# Edits to a minibinder against a GyrI-like protein

The target was a GyrI-like domain-containing protein from Marinilabiliales.

Target sequence: METKKIEKTLVASHSLKTTLSKIYEAVGVIPNKVKEGIEKQNISPVAPQIWNYIDCNGSMDAEFTLEVCIPVDKKGTDTEFISYKELQDFSCEAHTHNGPWSDFVEVYPKLFGELEKQGKAYTGNVREVYHNCDFEDQNKCVTEIQIEVK

Starting binder sequence: DYEIVKEAFNAAFKYILDNPDEITEDGTEVELPLSDGYYVRITAKRYEDGVAPQSIELFDADGNKEELPYAFSPMFFAQLN

Structure prediction before any mutation:
Amino acid sequence: METKKIEKTLVASHSLKTTLSKIYEAVGVIPNKVKEGIEKQNISPVAPQIWNYIDCNGSMDAEFTLEVCIPVDKKGTDTEFISYKELQDFSCEAHTHNGPWSDFVEVYPKLFGELEKQGKAYTGNVREVYHNCDFEDQNKCVTEIQIEVK
Amino acid sequence: DYEIVKEAFNAAFKYILDNPDEITEDGTEVELPLSDGYYVRITAKRYEDGVAPQSIELFDADGNKEELPYAFSPMFFAQLN
């Protein structure tokens, strides 16, 4: 893993509370709605989509906050669905995964095991940065996992 | 080992990607066979803005539900097509 400090980032976001066991039902088409919402305001993404997991302890039934974020270079007007906000500075250990998203079942335990061995304390916050999403060939996917540490 | 869990998610992703027209507003449930008699049960739903998974459940050959220890996959991505 690589030690990184991520600077403040302006995003268009949608926030929801869910559990890991219900995440598929809870998310549904939210990423599409965020993308369409900024397009209606003539705002375009300037960086890869970010999923921000807030207070997520890894338990399947524990509730946490998920934010689906699109980085933008200007604020639009907030709606009931979209909030424009600045994600704060983020001190993390990062790992870039090349391959299918189904690999995450194996990748995350390895990363948390590495943090434990290094004595680094997970804060409860994780970001997934989708550098490339290929739905036709997931072997081409590139996802950066950013685990916040104290 | 994580292999059957990865197989389950890959089968679910592929079904939704390849069969969007079979997915209804009321929801569509399918069971897909996996290795060693395992199977995955998928529920997916059609929205105005596309299709998305609702649930993914893994079963062994005897029909016992297995824990899916996984939660960080962007399963919603089937909606982008």

All structures and binding outcomes described here were computed predictions, and none was measured.

1. With F9V+A52G+L80T applied, predicted binding was weaker than for the starting design. In the binder's first helix, Val9 kept Phe9's contact with target Ser102 but no longer reached Tyr24. Binder positions 52 and 80 lost hold of target Gly28 and Phe135, respectively. New contacts from binder Tyr70 and Met75 apparently did not compensate for the smaller side chains.

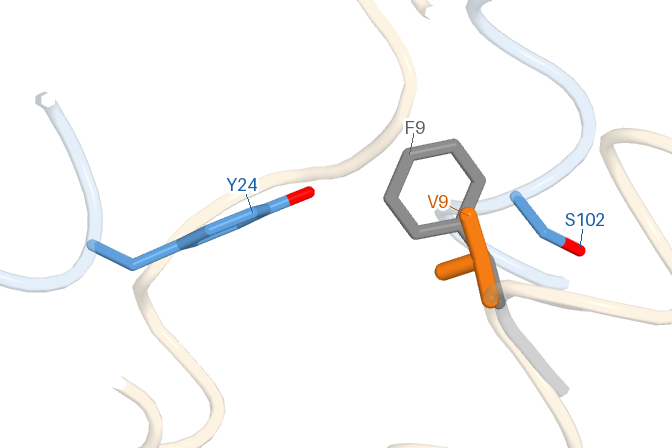
F9V beside target Tyr24 and Ser102, with the old side chain gray, the new one orange and target residues blue. Here and below, any dashes link polar atoms that lie close in one sampled model; only those that persist from model to model count as bonds in the text.

2. The P53L+F76G+A78Y variant was expected to bind more tightly than the starting design, and became the current lead. Binder Leu53, on a strand, lay against target Tyr24 as proline had. Binder Gly76 only grazed target Trp101 and Phe135, and Tyr78 found no lasting partner. The binder settled into a different position, but the contacts did not explain the gain.

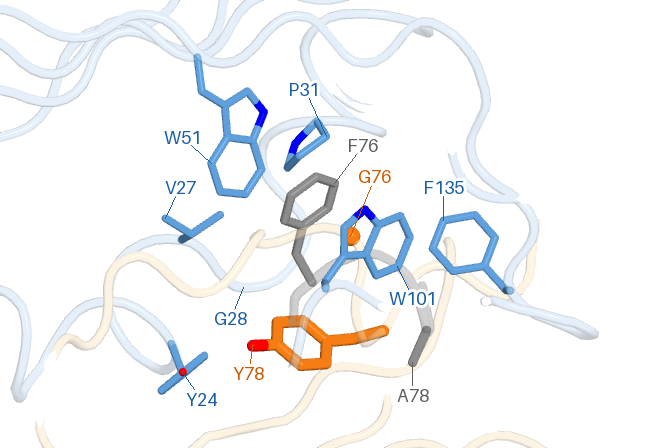
F76G and A78Y with target Tyr24, Trp101 and Phe135.

3. When D49S+F72R+F77Y was made, the binder was predicted to bind worse than the current lead. Phe72, in a binder loop, had touched target Leu20, Cys56 and Tyr108, whereas arginine retained only Tyr108. A charged side chain probably suited this largely nonpolar site poorly. Binder Ser49 removed a like-charge pairing with target Glu36, and binder Tyr77 rested on target Phe135.

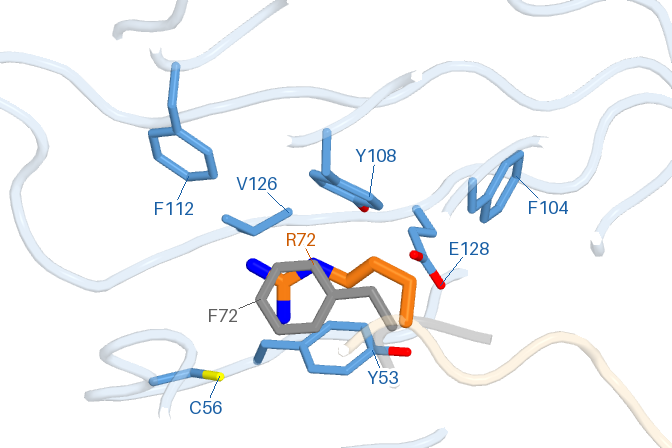
F72R with target Tyr53, Cys56, Tyr108 and Phe112.

4. With V5A+F77Y applied, binding was presumably enhanced, and both edits were carried forward. Binder Ala5 preserved the helix's contact with target Val105, while binder Tyr2 gained target Pro109. On the binder's last strand, Phe77 had only brushed target Tyr24 and Phe135, but tyrosine lay against Val29 and Asn32. Its presence here suggested that the other edits had caused design 3's decline.

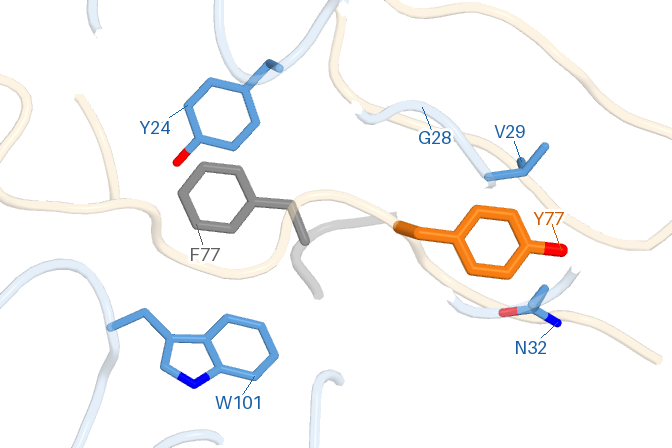
F77Y with target Tyr24, Val29 and Asn32.

5. The Q54N+S73W+P74I variant was expected to bind less tightly than the current lead. Binder Asn54 kept the backbone hydrogen bond to target Glu25. In the binder loop, Trp73 added contacts with target Trp51 and Tyr53, and Ile74 retained proline's partners, target Tyr24 and Trp101. However, binder Phe13 lost target Trp101 and Gln138, so the bulkier loop may have displaced the helix.

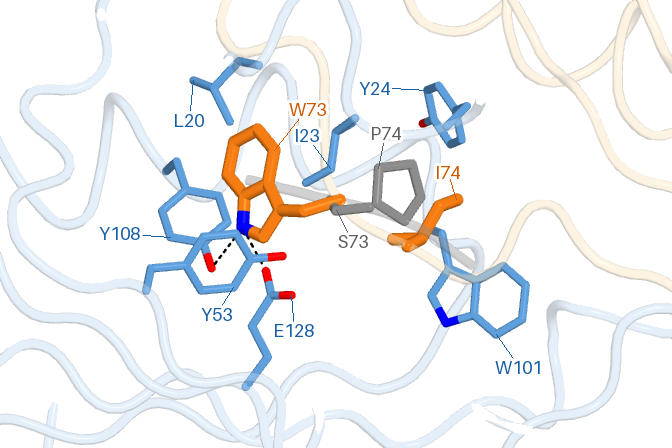
S73W and P74I with target Ile23, Tyr24, Tyr53 and Trp101.

6. Making F72D+Y78F gave far worse predicted binding. Binder Phe72 had nestled among target Tyr53, Cys56, Tyr108, Phe112 and Val126. Aspartate left this hydrophobic pocket and hydrogen-bonded to target Tyr130, close to the like charge of Glu128. Binder Tyr78 had by now reached target Phe135 and Glu136, and phenylalanine, lacking the hydroxyl, lost the hydrogen bond to Glu136. Either loss could have been costly.

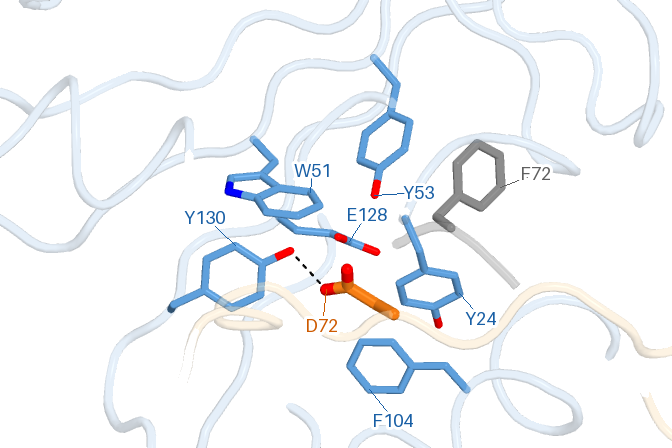
F72D with target Tyr53, Phe104, Glu128 and Tyr130, the old binder laid onto the new pose.

7. With D49K+L53F+Q54R applied, predicted binding was greatly reduced. Binder Lys49 and Arg54 formed salt bridges with target Glu36 and Glu25, respectively, and binder Phe53 stayed on target Tyr24. Yet the binder moved, position 54 lost its backbone hydrogen bond, and binder Phe13 left target Trp101. Complementary charges seemingly could not replace the original fit.

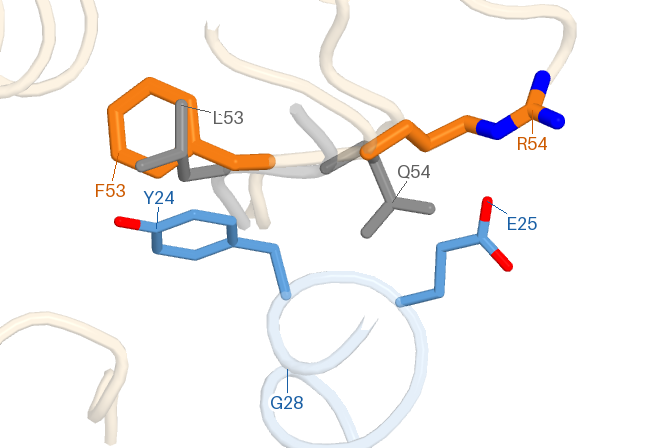
Q54R and L53F with target Tyr24, Glu25 and Gly28.

8. The K6Y+F13W variant was expected to bind much less tightly, and no reliable arrangement of the complex emerged. In the binder helix, Lys6 had formed a salt bridge with target Glu106, while Phe13 had fitted against target Trp101, Phe135 and Gln138. Lost charge pairing or an oversized ring might have been responsible, but the new contacts could not be assessed.

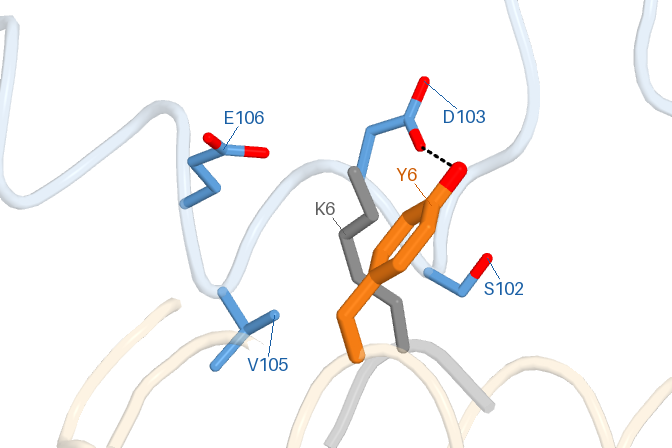
K6Y with target Ser102, Asp103, Val105 and Glu106.

9. Once I16K+Q79F was introduced, the binder was predicted to bind far worse. Binder Ile16 had covered target Phe135, and lysine did not, plausibly because its charge was unsuited to that nonpolar contact. Binder position 79 exchanged a hydrogen bond to target Asn32 for contact with Pro31. The binder also repositioned, separating its Phe13 from target Trp101 and Phe135.

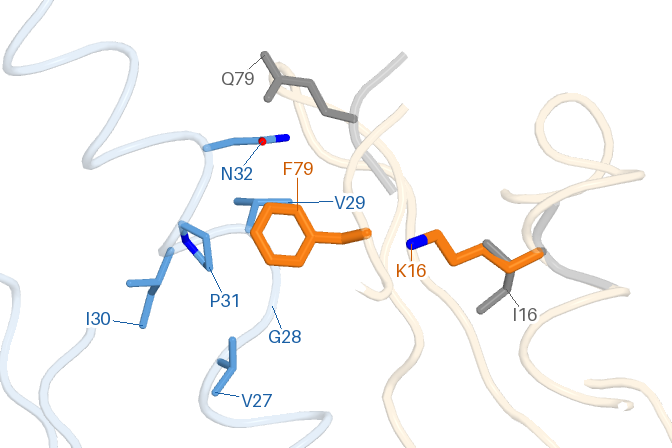
Q79F and I16K with target Pro31 and Asn32, the old binder laid onto the new pose.

10. With Y2H+L17V+L68Y applied, binding was presumably reduced. At the start of the binder helix, His2 kept target Glu106 and Pro109 but lost Val105. Binder Val17 still met target Phe135 and Glu136, and binder position 68 still only skimmed target Met60. These modest differences did not identify a cause.

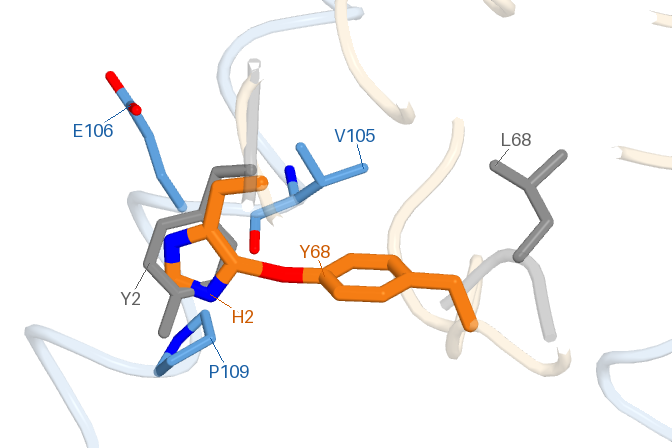
Y2H and L68Y, with target Val105, Glu106 and Pro109 drawn.

11. The D1N+I16L+P74G variant was expected to bind more tightly and became the current lead. Binder position 1 remained without a stable partner, and Leu16 preserved the hydrophobic contact with target Phe135. Binder Gly74 made only glancing contacts where proline had pressed against target Tyr24 and Trp101, while neighbouring binder Ser73 gained target Phe104. Glycine may have let the loop settle more favorably, although its effect was not isolated.

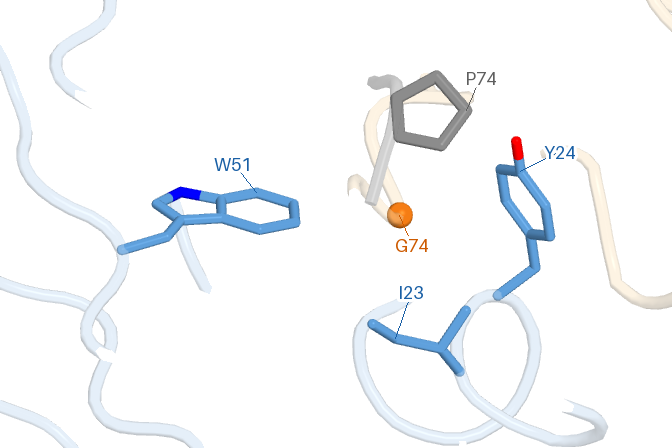
P74G with target Ile23, Tyr24 and Trp51, the old binder laid onto the new pose.

12. When A5L+K6Y+D49E was made, predicted binding was far worse. Binder Tyr6 touched target Pro100 and Ser102 but forfeited the salt bridge to Glu106. Binder Leu5 stayed on target Val105, and binder Glu49 gained contacts while remaining near the like charge of target Glu36. Elsewhere, binder Leu16 lost target Phe135. Together with design 8, this suggested that lysine suited position 6 better than tyrosine.

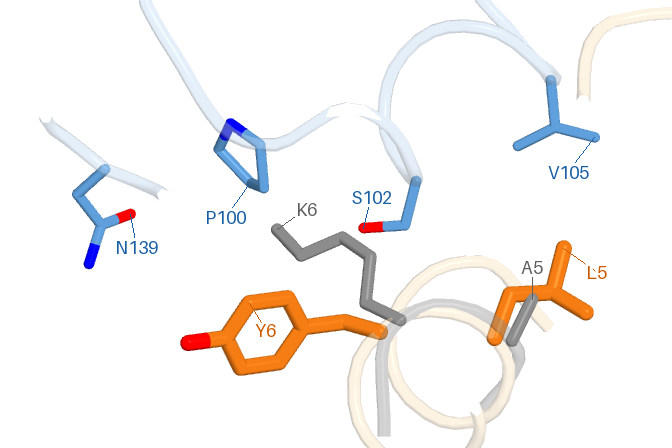
K6Y and A5L with target Pro100, Ser102 and Val105, the old binder laid onto the new pose.

13. With Y2S+Q54M applied, binding was presumably about maintained, and the current lead was kept. Binder Ser2 gave up target Val105 and Pro109 but hydrogen-bonded to Glu106, so an aromatic ring appeared dispensable there. Binder Met54 retained the bond to target Glu25, which was made by the backbone and needed no glutamine side chain.

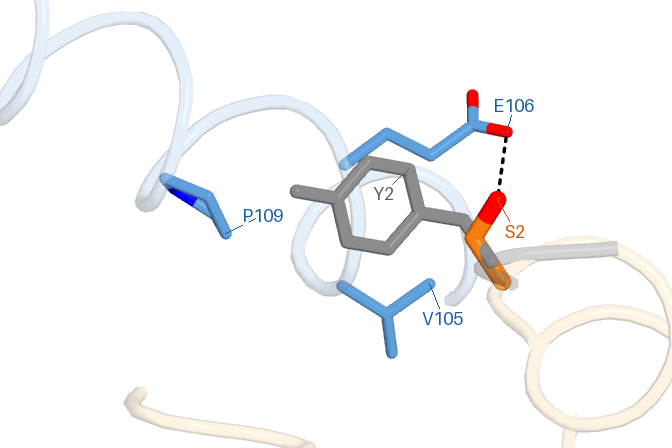
Y2S with target Val105, Glu106 and Pro109.

14. The A5K+L53A+Y78D variant was expected to bind much less tightly. Binder Lys5 and Ala53 still touched target Val105 and Tyr24, respectively. Binder Asp78, however, lost tyrosine's hydrogen bond to target Glu136 and scarcely reached Phe135. A short acidic side chain was probably a poor match for this aromatic and acidic pair. Binder Phe13 also lost target Trp101, Phe135 and Gln138.

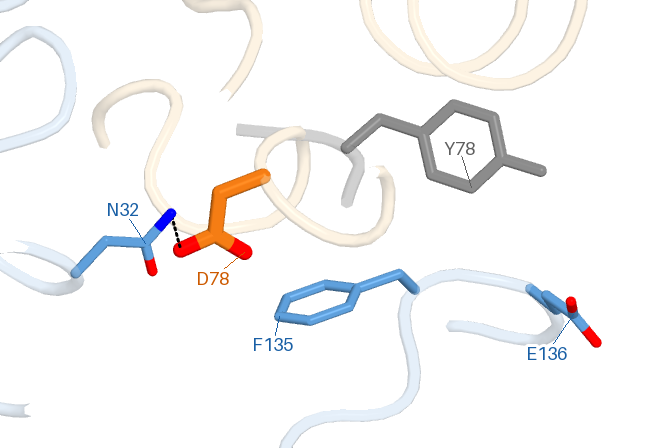
Y78D with target Asn32, Phe135 and Glu136.

15. Making A5S+P69R+Y70V gave a binder predicted to bind about equally well, and the edits were not retained. Binder Ser5 and Arg69 both kept contact with target Val105. In the binder loop, position 70 traded target Leu20 and Gly58 for Met60. These positions seemed tolerant of the substitutions, though opposing effects could have cancelled.

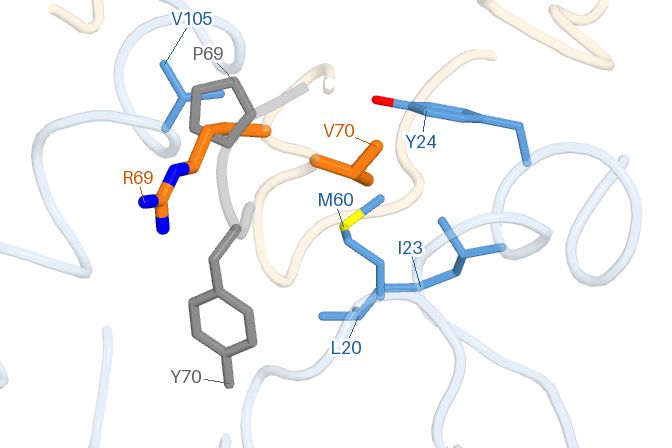
Y70V and P69R with target Leu20, Met60 and Val105, the old binder laid onto the new pose.

16. With G74M+Y78V+Q79D applied, predicted binding was greatly reduced. Binder Met74 reached target Trp51, Trp101 and Tyr130, but binder Val78 lost target Glu136, and Asp79 lost glutamine's faint contact with target Asn32. Binder Phe13 and Leu16 parted from target Trp101 and Phe135, respectively. As in design 5, added bulk in the loop coincided with lost helix contacts.

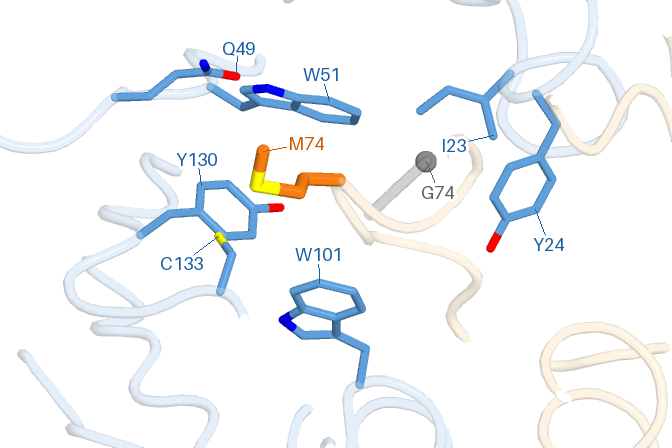
G74M with target Trp51, Trp101 and Tyr130.

Design 11 was the best overall. It carried D1N+V5A+I16L+P53L+P74G+F76G+F77Y+A78Y and was predicted to bind far better than the starting design, with a confidently modelled interface.

Final binder sequence: NYEIAKEAFNAAFKYLLDNPDEITEDGTEVELPLSDGYYVRITAKRYEDGVALQSIELFDADGNKEELPYAFSGMGYYQLN

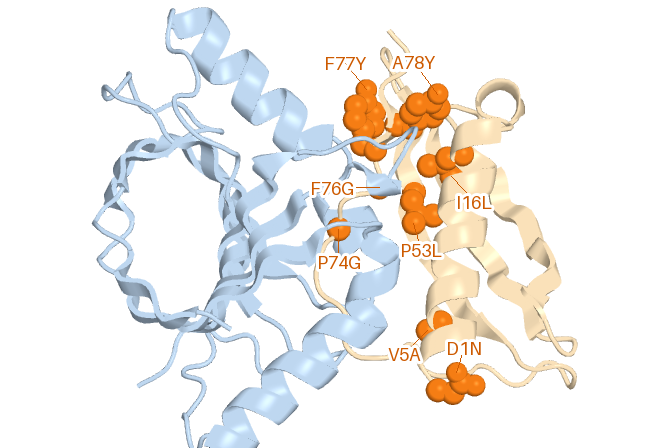
The final complex, with the target pale blue, the binder pale orange and side chains differing from the start as orange spheres.

Because edits always came in groups, preferences at single positions remained inferences. In the binder helix, the predictions favored nonpolar side chains against the target's aromatics: Phe9 at Tyr24, Phe13 at Trp101 and Phe135, and Leu16 and Leu17 at Phe135. They also favored a small binder residue at position 5, facing target Val105, and Lys6 paired with target Glu106.

Elsewhere in the binder, they favored Phe72 in the pocket formed by target Tyr53, Tyr108 and Phe112, glycine at 74, and Met75 against target Trp51 and Trp101. On the strands, they favored Leu53 on target Tyr24, a backbone hydrogen bond from position 54 to target Glu25, Tyr77 against target Val29 and Asn32, and Tyr78 touching target Phe135 while hydrogen-bonding to Glu136.

The predictions disfavored charge at binder positions 16 and 72, tyrosine at 6, bulk at 74 and replacement of Tyr78. New contacts or salt bridges did not improve predicted binding in any design where binder Phe13 lost its hold on target Trp101.